# Reading a Designed Interface: A Three-Helix Face Against a Bacterial Toxin

## The two partners

The target was the toxin component of a toxin-antitoxin system from Pseudomonas, possibly one domain of a longer protein. The binder was a designed miniprotein of 85 residues. The structures and the binding effects discussed here were all computed from structural models; none was measured.

Target sequence: MVNTTSKPRYDLRSMQRAAKEARGLTITPRARQDAENLGYDLPGIRSLVARLEPSDFDHVWILKDDRGRVKLDIEGKEIAMDVYSPWIEAPNGDRCRIYLKMKLTHNTFAITSIQSFHQKRK

Starting binder sequence: SEEEDEELKAAFEYYGVSDPEDFLKAYKEAYENGKPNKEFADILSAIITLVEVEDEDEGEENPENAAIAAFLKAIYYALKEKLEA

Computed backbone of the complex, before any changes:
Amino acid sequence: MVNTTSKPRYDLRSMQRAAKEARGLTITPRARQDAENLGYDLPGIRSLVARLEPSDFDHVWILKDDRGRVKLDIEGKEIAMDVYSPWIEAPNGDRCRIYLKMKLTHNTFAITSIQSFHQKRK
Amino acid sequence: SEEEDEELKAAFEYYGVSDPEDFLKAYKEAYENGKPNKEFADILSAIITLVEVEDEDEGEENPENAAIAAFLKAIYYALKEKLEA
Repeated sequence: MVNTTSKPRYDLRSMQRAAKEARGLTITPRARQDAENLGYDLPGIRSLVARLEPSDFDHVWILKDDRGRVKLDIEGKEIAMDVYSPWIEAPNGDRCRIYLKMKLTHNTFAITSIQSFHQKRK
Repeated sequence: SEEEDEELKAAFEYYGVSDPEDFLKAYKEAYENGKPNKEFADILSAIITLVEVEDEDEGEENPENAAIAAFLKAIYYALKEKLEA
């Protein structure tokens, strides 16, 4: 079964719109460092998100504890993230596939949060 | 306090991709001026989530992340209490 996983949990265009706003993007320091190692600055990260295609979607990731039970965020909500794995030509010259794990939070306004942004290994 | 401001700014810079100075301004408006800010609460919630997931991805606890998360959670809960109106 080629598409046994669920479809994306978050609307891609909504994540792209949020990521264009100054307050609509957060990223972990590790993901930020990994992106910088590929030659991406913050504008470059926003641009990569803006260029994502639905076909780049890989799977949904859900935070669970050691017993496989869903762990909840500070607001009591499931933490689910969409993993995208686009092929890109990085600013450092490498042609590679990246592992991009992100989610959309939409309370008062929309925030795209990037958890992972690193080169996939063989 | 001035020392607390420096710690908060450092945490924002470390975990926030957004403009840390703008975020610190929102914090001051919410915390020091008694003006709760829903946008600040939302941003804080997003950062807390990233910090907590980062610990799980590493497979081991990072003591610095735990301290930052506890600090940010204390601010978040204080802010949520003031947003009851």

## The site

The target's site combined a greasy patch with a charged rim. Strand residues Thr26, Ile27, Trp61, Ile79, Met81, Ile111 and Ser113 lay near its middle. Around them sat basic residues such as Arg23, Arg30, Lys71 and Lys101, and a loop containing Ile74 and Glu75.

The binder's helix 3 crossed this site, placing Ile43, Ala46, Leu50 and Val53 against the strands and acidic residues near the basic rim. Helix 1 touched the target's Pro29, and helix 4 leaned on the target's Ile74. Each candidate below was compared with the parent, meaning the best design so far. The first parent was the starting design.

## The middle of helix 3 and the face of helix 4

The first candidate carried L50Y. Under this change, the affinity was predicted to move sharply downward, so the parent stayed. Leu50 had packed on the target's Thr26, Ile27, Thr28, Ser113 and Gln115. With Tyr50, the model no longer gave a reliable placement of the binder. Tyrosine is larger than leucine and has a polar hydroxyl, which probably suited this close-packed spot poorly.

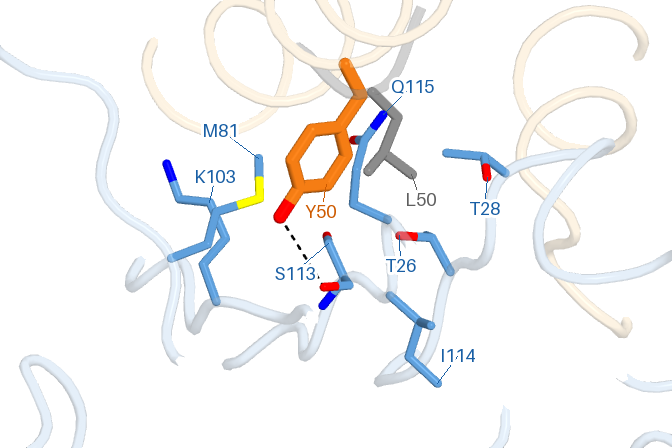
L50Y in close-up, with the old side chain gray, the new one orange and target residues including Thr26, Thr28, Ser113 and Gln115 blue. Here and below, any dashes link polar atoms that lie close in one sampled model; the text goes by what most predictions agree on, which may be fewer bonds.

The next candidate combined S1N + Y76W. Together they appeared to have no effect on predicted binding, and the parent was kept. Residue 1 had no steady target contact before or after. Tyr76, on helix 4, had packed on the target's Ile74 and hydrogen-bonded to its Glu75; Trp76 packed on both but lost the hydrogen bond. The larger aromatic surface may have offset that loss.

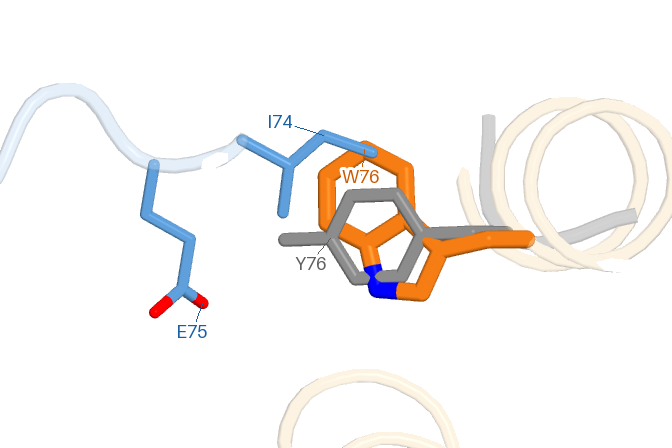
Y76W beside the target's Ile74 and Glu75.

Y77R followed, also on helix 4. It was predicted to make binding no different, and the parent did not change. Tyr77 had packed on the target's Ile74, while Arg77 only grazed it. The tyrosine's contact was probably worth little, since a charged side chain could replace it at no predicted cost.

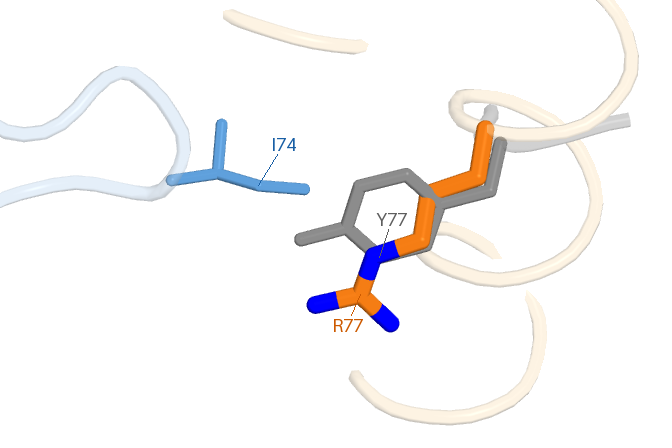
Y77R beside the target's Ile74.

L50F + K73Y came next. Carrying both, the binder was expected to attach far less firmly, and the pair was dropped. Leu50 had held the central contacts described above, and Lys73 had packed on the target's Ile74 from helix 4. The model lost a dependable pose, so no new contacts could be read. The pair cannot be separated here, although phenylalanine's different size and shape may have disturbed the tight packing around position 50.

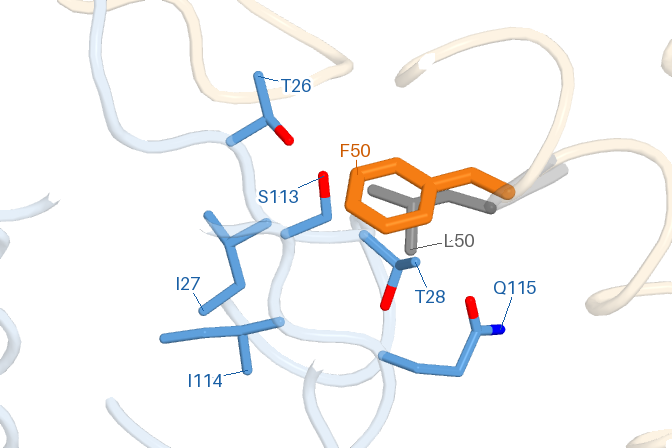
L50F near the target's Thr26, Ile27, Thr28, Ser113, Ile114 and Gln115.

## Helix 1 and the middle of helix 3

Y14R changed a residue on helix 1. With it introduced, binding to the target was predicted to improve, and Arg14 was carried forward into a new parent. Tyr14 had packed on the target's Pro29, and Arg14 did the same. Elsewhere, the binder's Tyr15 gained a backbone-to-backbone hydrogen bond with the target's Ile27, but that bond had also appeared with Y77R, without a predicted gain. The contacts therefore do not clearly explain this result.

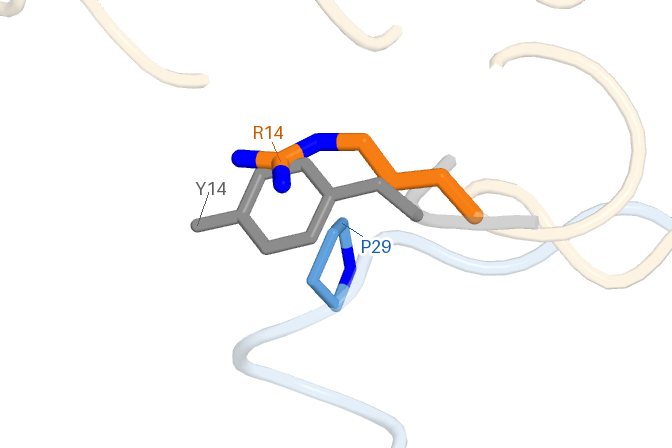
Y14R beside the target's Pro29.

I47V was tried on helix 3 of this new parent. Under it, the predicted affinity did not move, and isoleucine stayed. In this model both Ile47 and Val47 made only marginal contact with the target's Thr26. The two side chains are alike in character and differ little in size, which probably accounts for the tie.

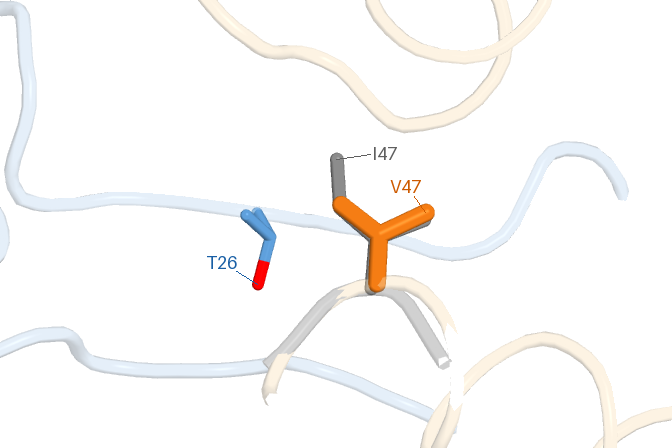
I47V beside the target's Thr26.

L50R + E60K returned to position 50 and added a change in the loop after helix 3. The pair appeared to impair predicted binding severely, and the parent was retained. Leu50 had again covered the target's Thr26, Ile27, Thr28, Ser113 and Gln115, whereas Glu60 had only skimmed its Arg30. No trustworthy pose remained. Placing a positive charge in the nonpolar packing at 50 is a likely problem, but Lys60 also put a positive charge near Arg30, and the two effects were not isolated.

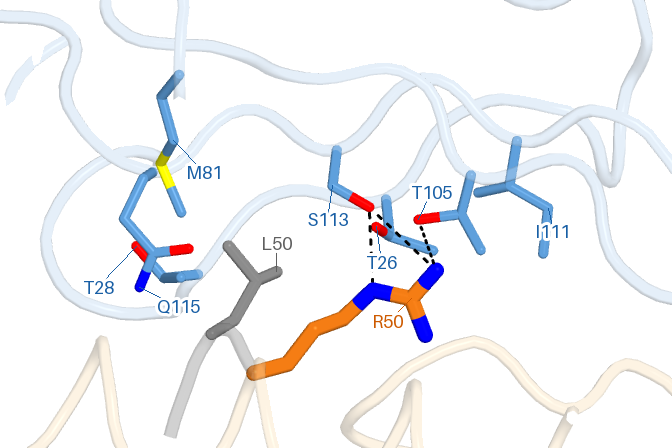
L50R near target residues including Thr26, Thr28, Met81, Ile111, Ser113 and Gln115.

## Helix 4 and both ends of the helix 3 face

Y76W was now tested alone. It was predicted to make binding no different, so Tyr76 remained. As before, Trp76 packed on the target's Ile74 and Glu75 but gave up the hydrogen bond to Glu75. An aromatic ring of either kind seems to serve here.

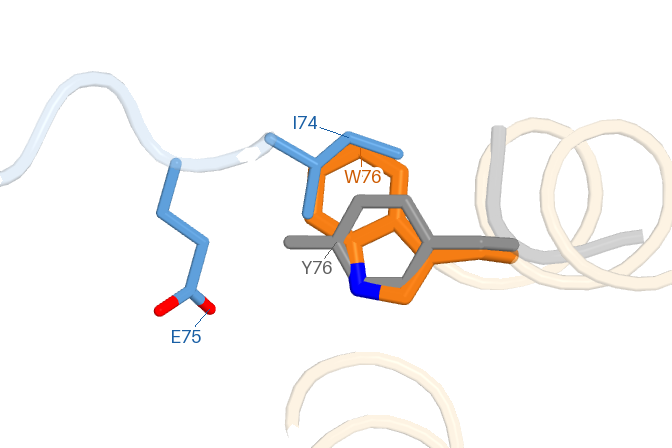
Y76W, tested alone, beside the target's Ile74 and Glu75.

K38E + Y76W paired that change with one near the start of helix 3. Carrying both, the binder was expected to attach with equal firmness, and neither was kept. Lys38 had packed on the target's Thr108; Glu38 kept that contact and added a hydrogen bond to the same residue. Trp76 behaved as it had alone. The binder's Asp42, however, lost its hydrogen bond to Thr108, which may have cancelled the gain.

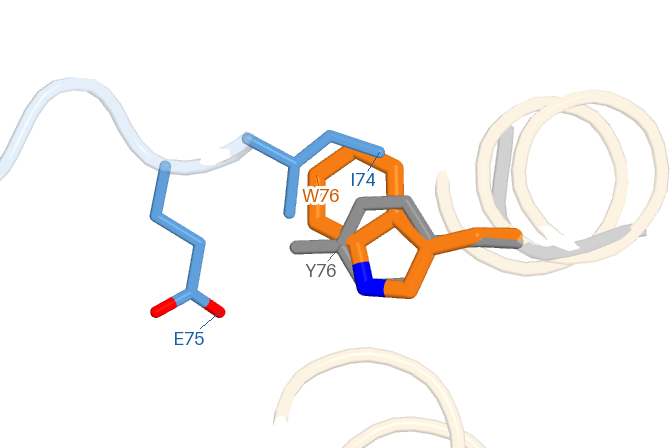
Y76W, from the candidate that also carried K38E, beside the target's Ile74 and Glu75.

T49V + L50V changed two neighbors on helix 3. With both introduced, binding was predicted to weaken, and the parent stood. Val49 kept Thr49's packing on the target's Ile79 and added Lys103. Val50 kept only Thr28 of leucine's five packing partners, though its backbone hydrogen-bonded to Gln115. Valine's smaller side chain probably left part of the central surface uncovered, but the pair was not split.

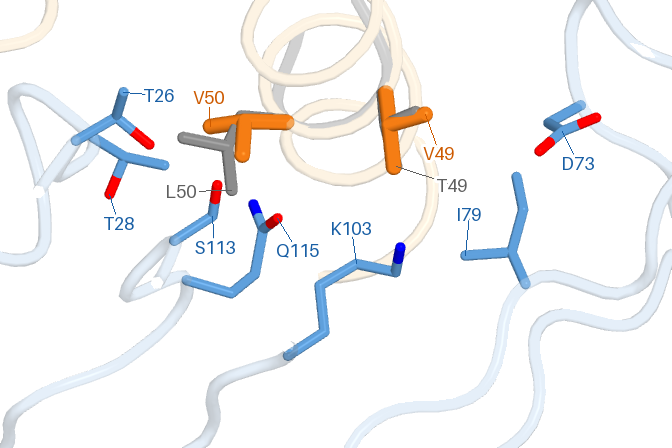
T49V and L50V near target residues including Thr26, Thr28, Ile79, Lys103, Ser113 and Gln115.

## The far end of helix 3 and the loop beyond

E60W altered the loop alone. Under it, the predicted affinity did not move, and the glutamate stayed. Glu60 had come only marginally close to the target's Arg30, and Trp60 made no steady contact. A large aromatic side chain probably adds little where it finds no surface to cover.

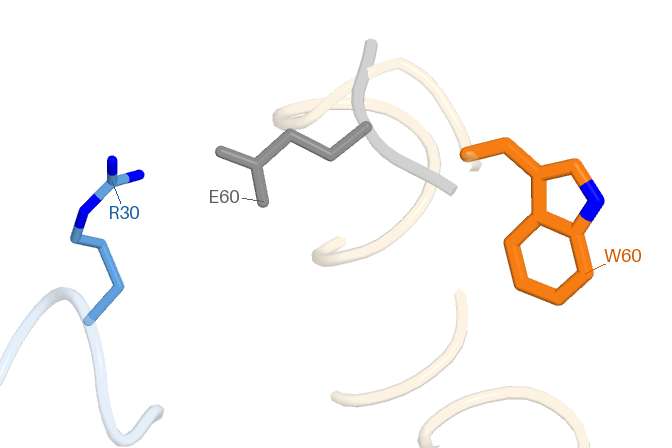
E60W near the target's Arg30.

A46G + E56P changed two positions within helix 3. Together they appeared to impair predicted binding severely, and both were discarded. Ala46 had packed on the target's Ile111; Glu56 had packed on Leu63 and formed a salt bridge with Lys71. The variant had no reliable pose. Glycine and proline both tend to destabilize helices, so the helix itself may have suffered, but the share of each change is unknown.

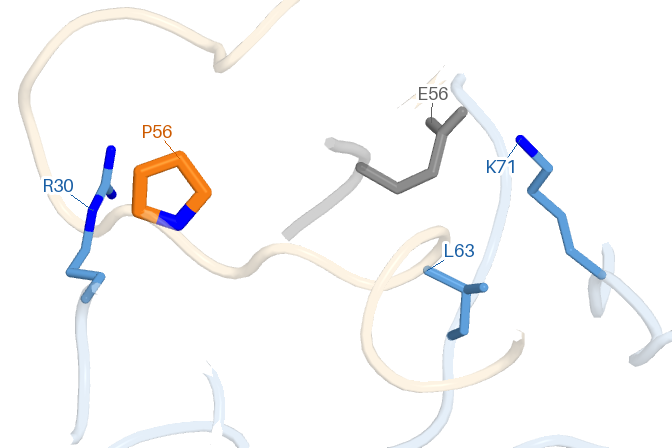
E56P, laid onto the earlier design's pose, near the target's Arg30, Leu63 and Lys71.

D57E lengthened an acidic side chain near the end of helix 3. It was predicted to make binding stronger, and Glu57 joined the parent. Asp57 had formed a salt bridge with the target's Lys101. Glu57 kept it and also packed on Trp61. The added length probably allowed both contacts while preserving the useful charge.

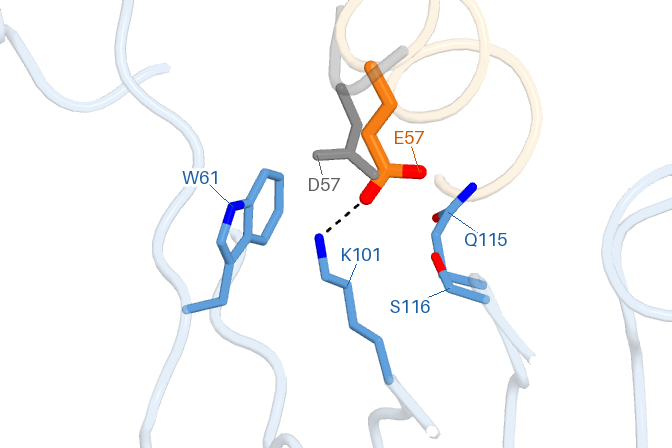
D57E near the target's Trp61, Lys101, Gln115 and Ser116.

## The loop after helix 1, helix 2 and the start of helix 3

S18E + S45Q joined a loop change to one on helix 3. Carrying both, the binder was expected to attach more firmly, and the pair was carried forward. Ser18 had packed on the target's Ala22 and hydrogen-bonded to its Arg46; Glu18 packed on Leu42 and formed a salt bridge with Arg46. Ser45 had only brushed the target's Ile74 and Glu75, while Gln45 hydrogen-bonded to Asn107. Longer polar side chains may have reached partners that serine could not, though neither change was isolated.

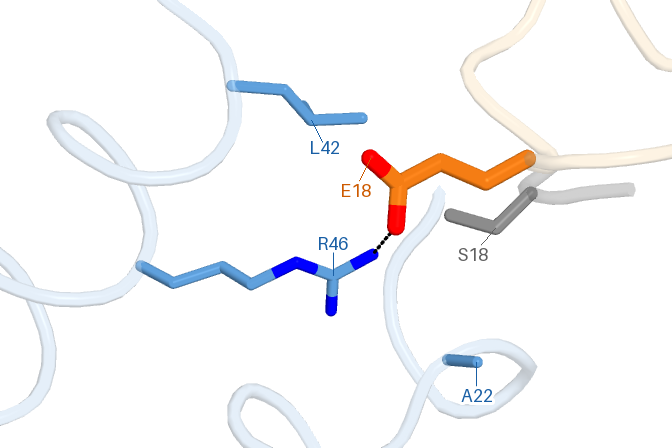
S18E near the target's Ala22, Leu42 and Arg46.

F23L + K38E came next, on helices 2 and 3. With both introduced, binding was predicted to improve, and both entered the parent. Phe23 and Leu23 alike packed on the target's Arg23. Glu38 kept Lys38's packing on Thr108, hydrogen-bonded to it and also packed on Phe109. K38E had brought no predicted gain alongside Y76W, so the credit here remains shared and uncertain.

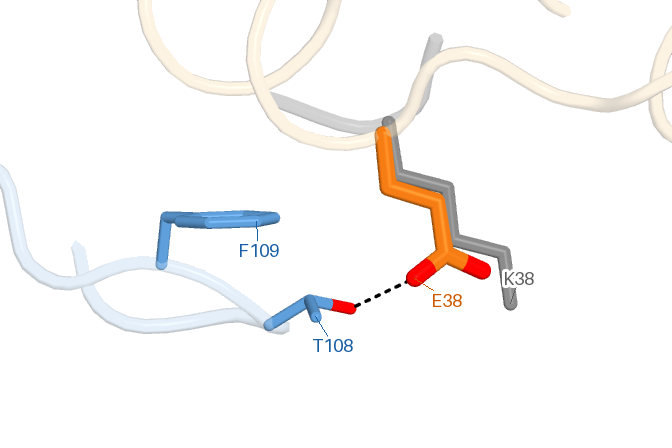
K38E beside the target's Thr108 and Phe109.

G16S changed the loop after helix 1. Under it, the predicted affinity did not move, and glycine was retained. Gly16 had only light contact with the target's Leu25, Ile27, Arg32 and Leu42; Ser16 hydrogen-bonded to Arg32. Meanwhile, the binder's Tyr77 lost its packing on Ile74. One extra polar contact need not raise affinity, perhaps because its benefit was offset elsewhere.

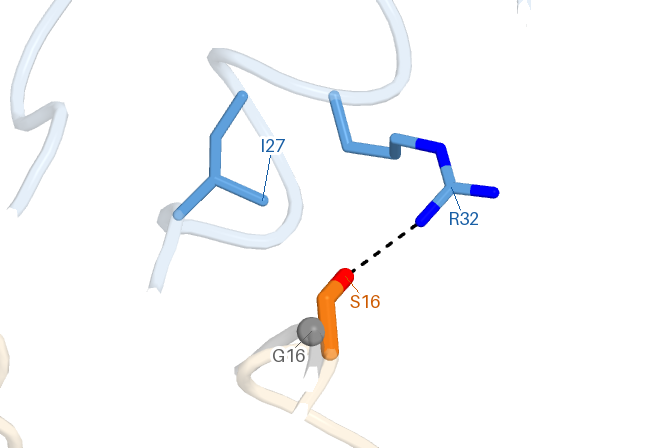
G16S beside the target's Ile27 and Arg32.

## The outer loops and the helix 3 core

P36V + E61D changed the loops on either side of helix 3. Together they appeared to improve predicted binding, and both were carried forward. None of the old or new side chains made steady contact with the target. The one new feature, the binder's Glu56 lying near the like-charged Asp66, would not be expected to help. The contacts leave this gain unexplained.

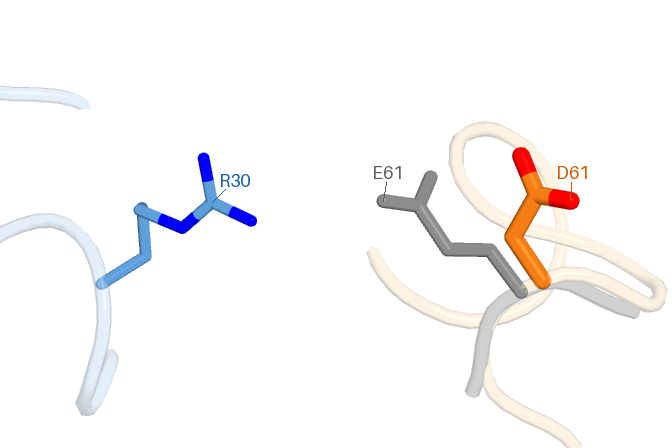
E61D near the target's Arg30.

I47E returned to the middle of helix 3. It was predicted to make binding much weaker, and Ile47 was kept. Ile47 now packed on the target's Thr26, while Glu47 barely met it. Helix 1 also lost contacts: Arg14 with Pro29, and Tyr15 with Ile27 and Thr28. A charged side chain was probably a poor replacement for a nonpolar one here, whereas valine had been tolerated.

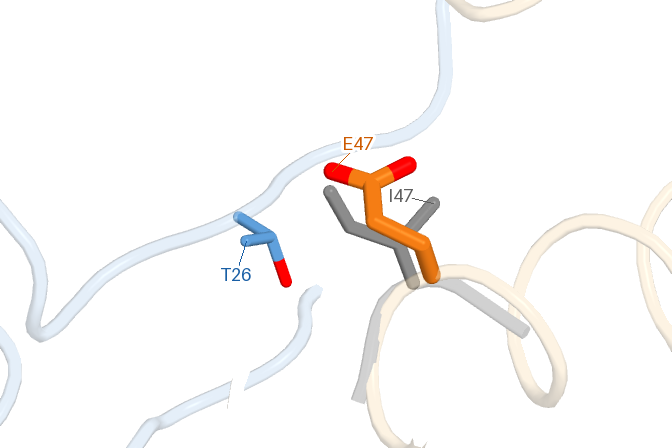
I47E beside the target's Thr26.

The best design was therefore the parent that entered this last comparison. It carried Y14R, S18E, F23L, P36V, K38E, S45Q, D57E and E61D, and its predicted binding was far stronger than that of the starting design.

Final binder sequence: SEEEDEELKAAFERYGVEDPEDLLKAYKEAYENGKVNEEFADILQAIITLVEVEDEEEGEDNPENAAIAAFLKAIYYALKEKLEA

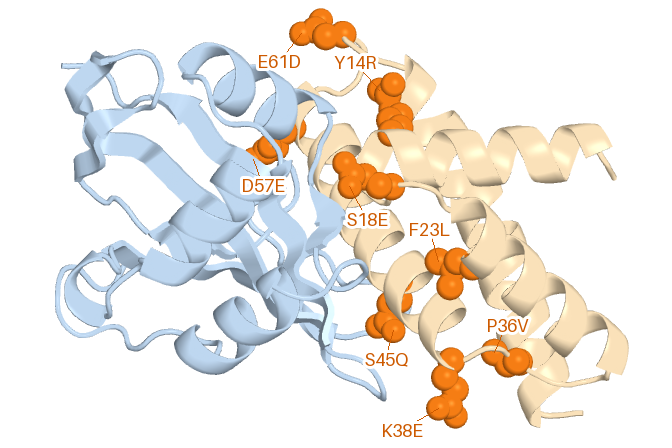
The whole final complex, with the target pale blue, the binder pale orange and the side chains that differ from the start shown as orange spheres.

## What this target wants from a binder

The predictions favor a helix laid across the target's strands with a nonpolar core. Leucine at position 50 is the clearest requirement: every candidate that replaced it was predicted to be worse, although only tyrosine was tested alone. Position 47 accepts isoleucine or valine but not glutamate. Ile43, Ala46 and Val53 complete the nonpolar face in the final model, and glycine or proline within this helix is best avoided, with the caution that they were tested only together.

Around that core, the predictions favor acidic side chains facing the target's basic residues. Glutamate at 57, opposite Lys101, has the best support because it was tested alone. Glutamate at 18 and glutamine at 45 look useful as a pair, while glutamate at 38 gave mixed results across its two pairings.

Helix 4 is more forgiving. Position 76 takes tyrosine or tryptophan against Ile74 and Glu75, and position 77 tolerates arginine. Arginine at 14 is favored, for reasons the contacts do not show. The broader lesson is to protect the packed center first, then adjust the charged rim, and not to assume that each new contact will strengthen predicted binding.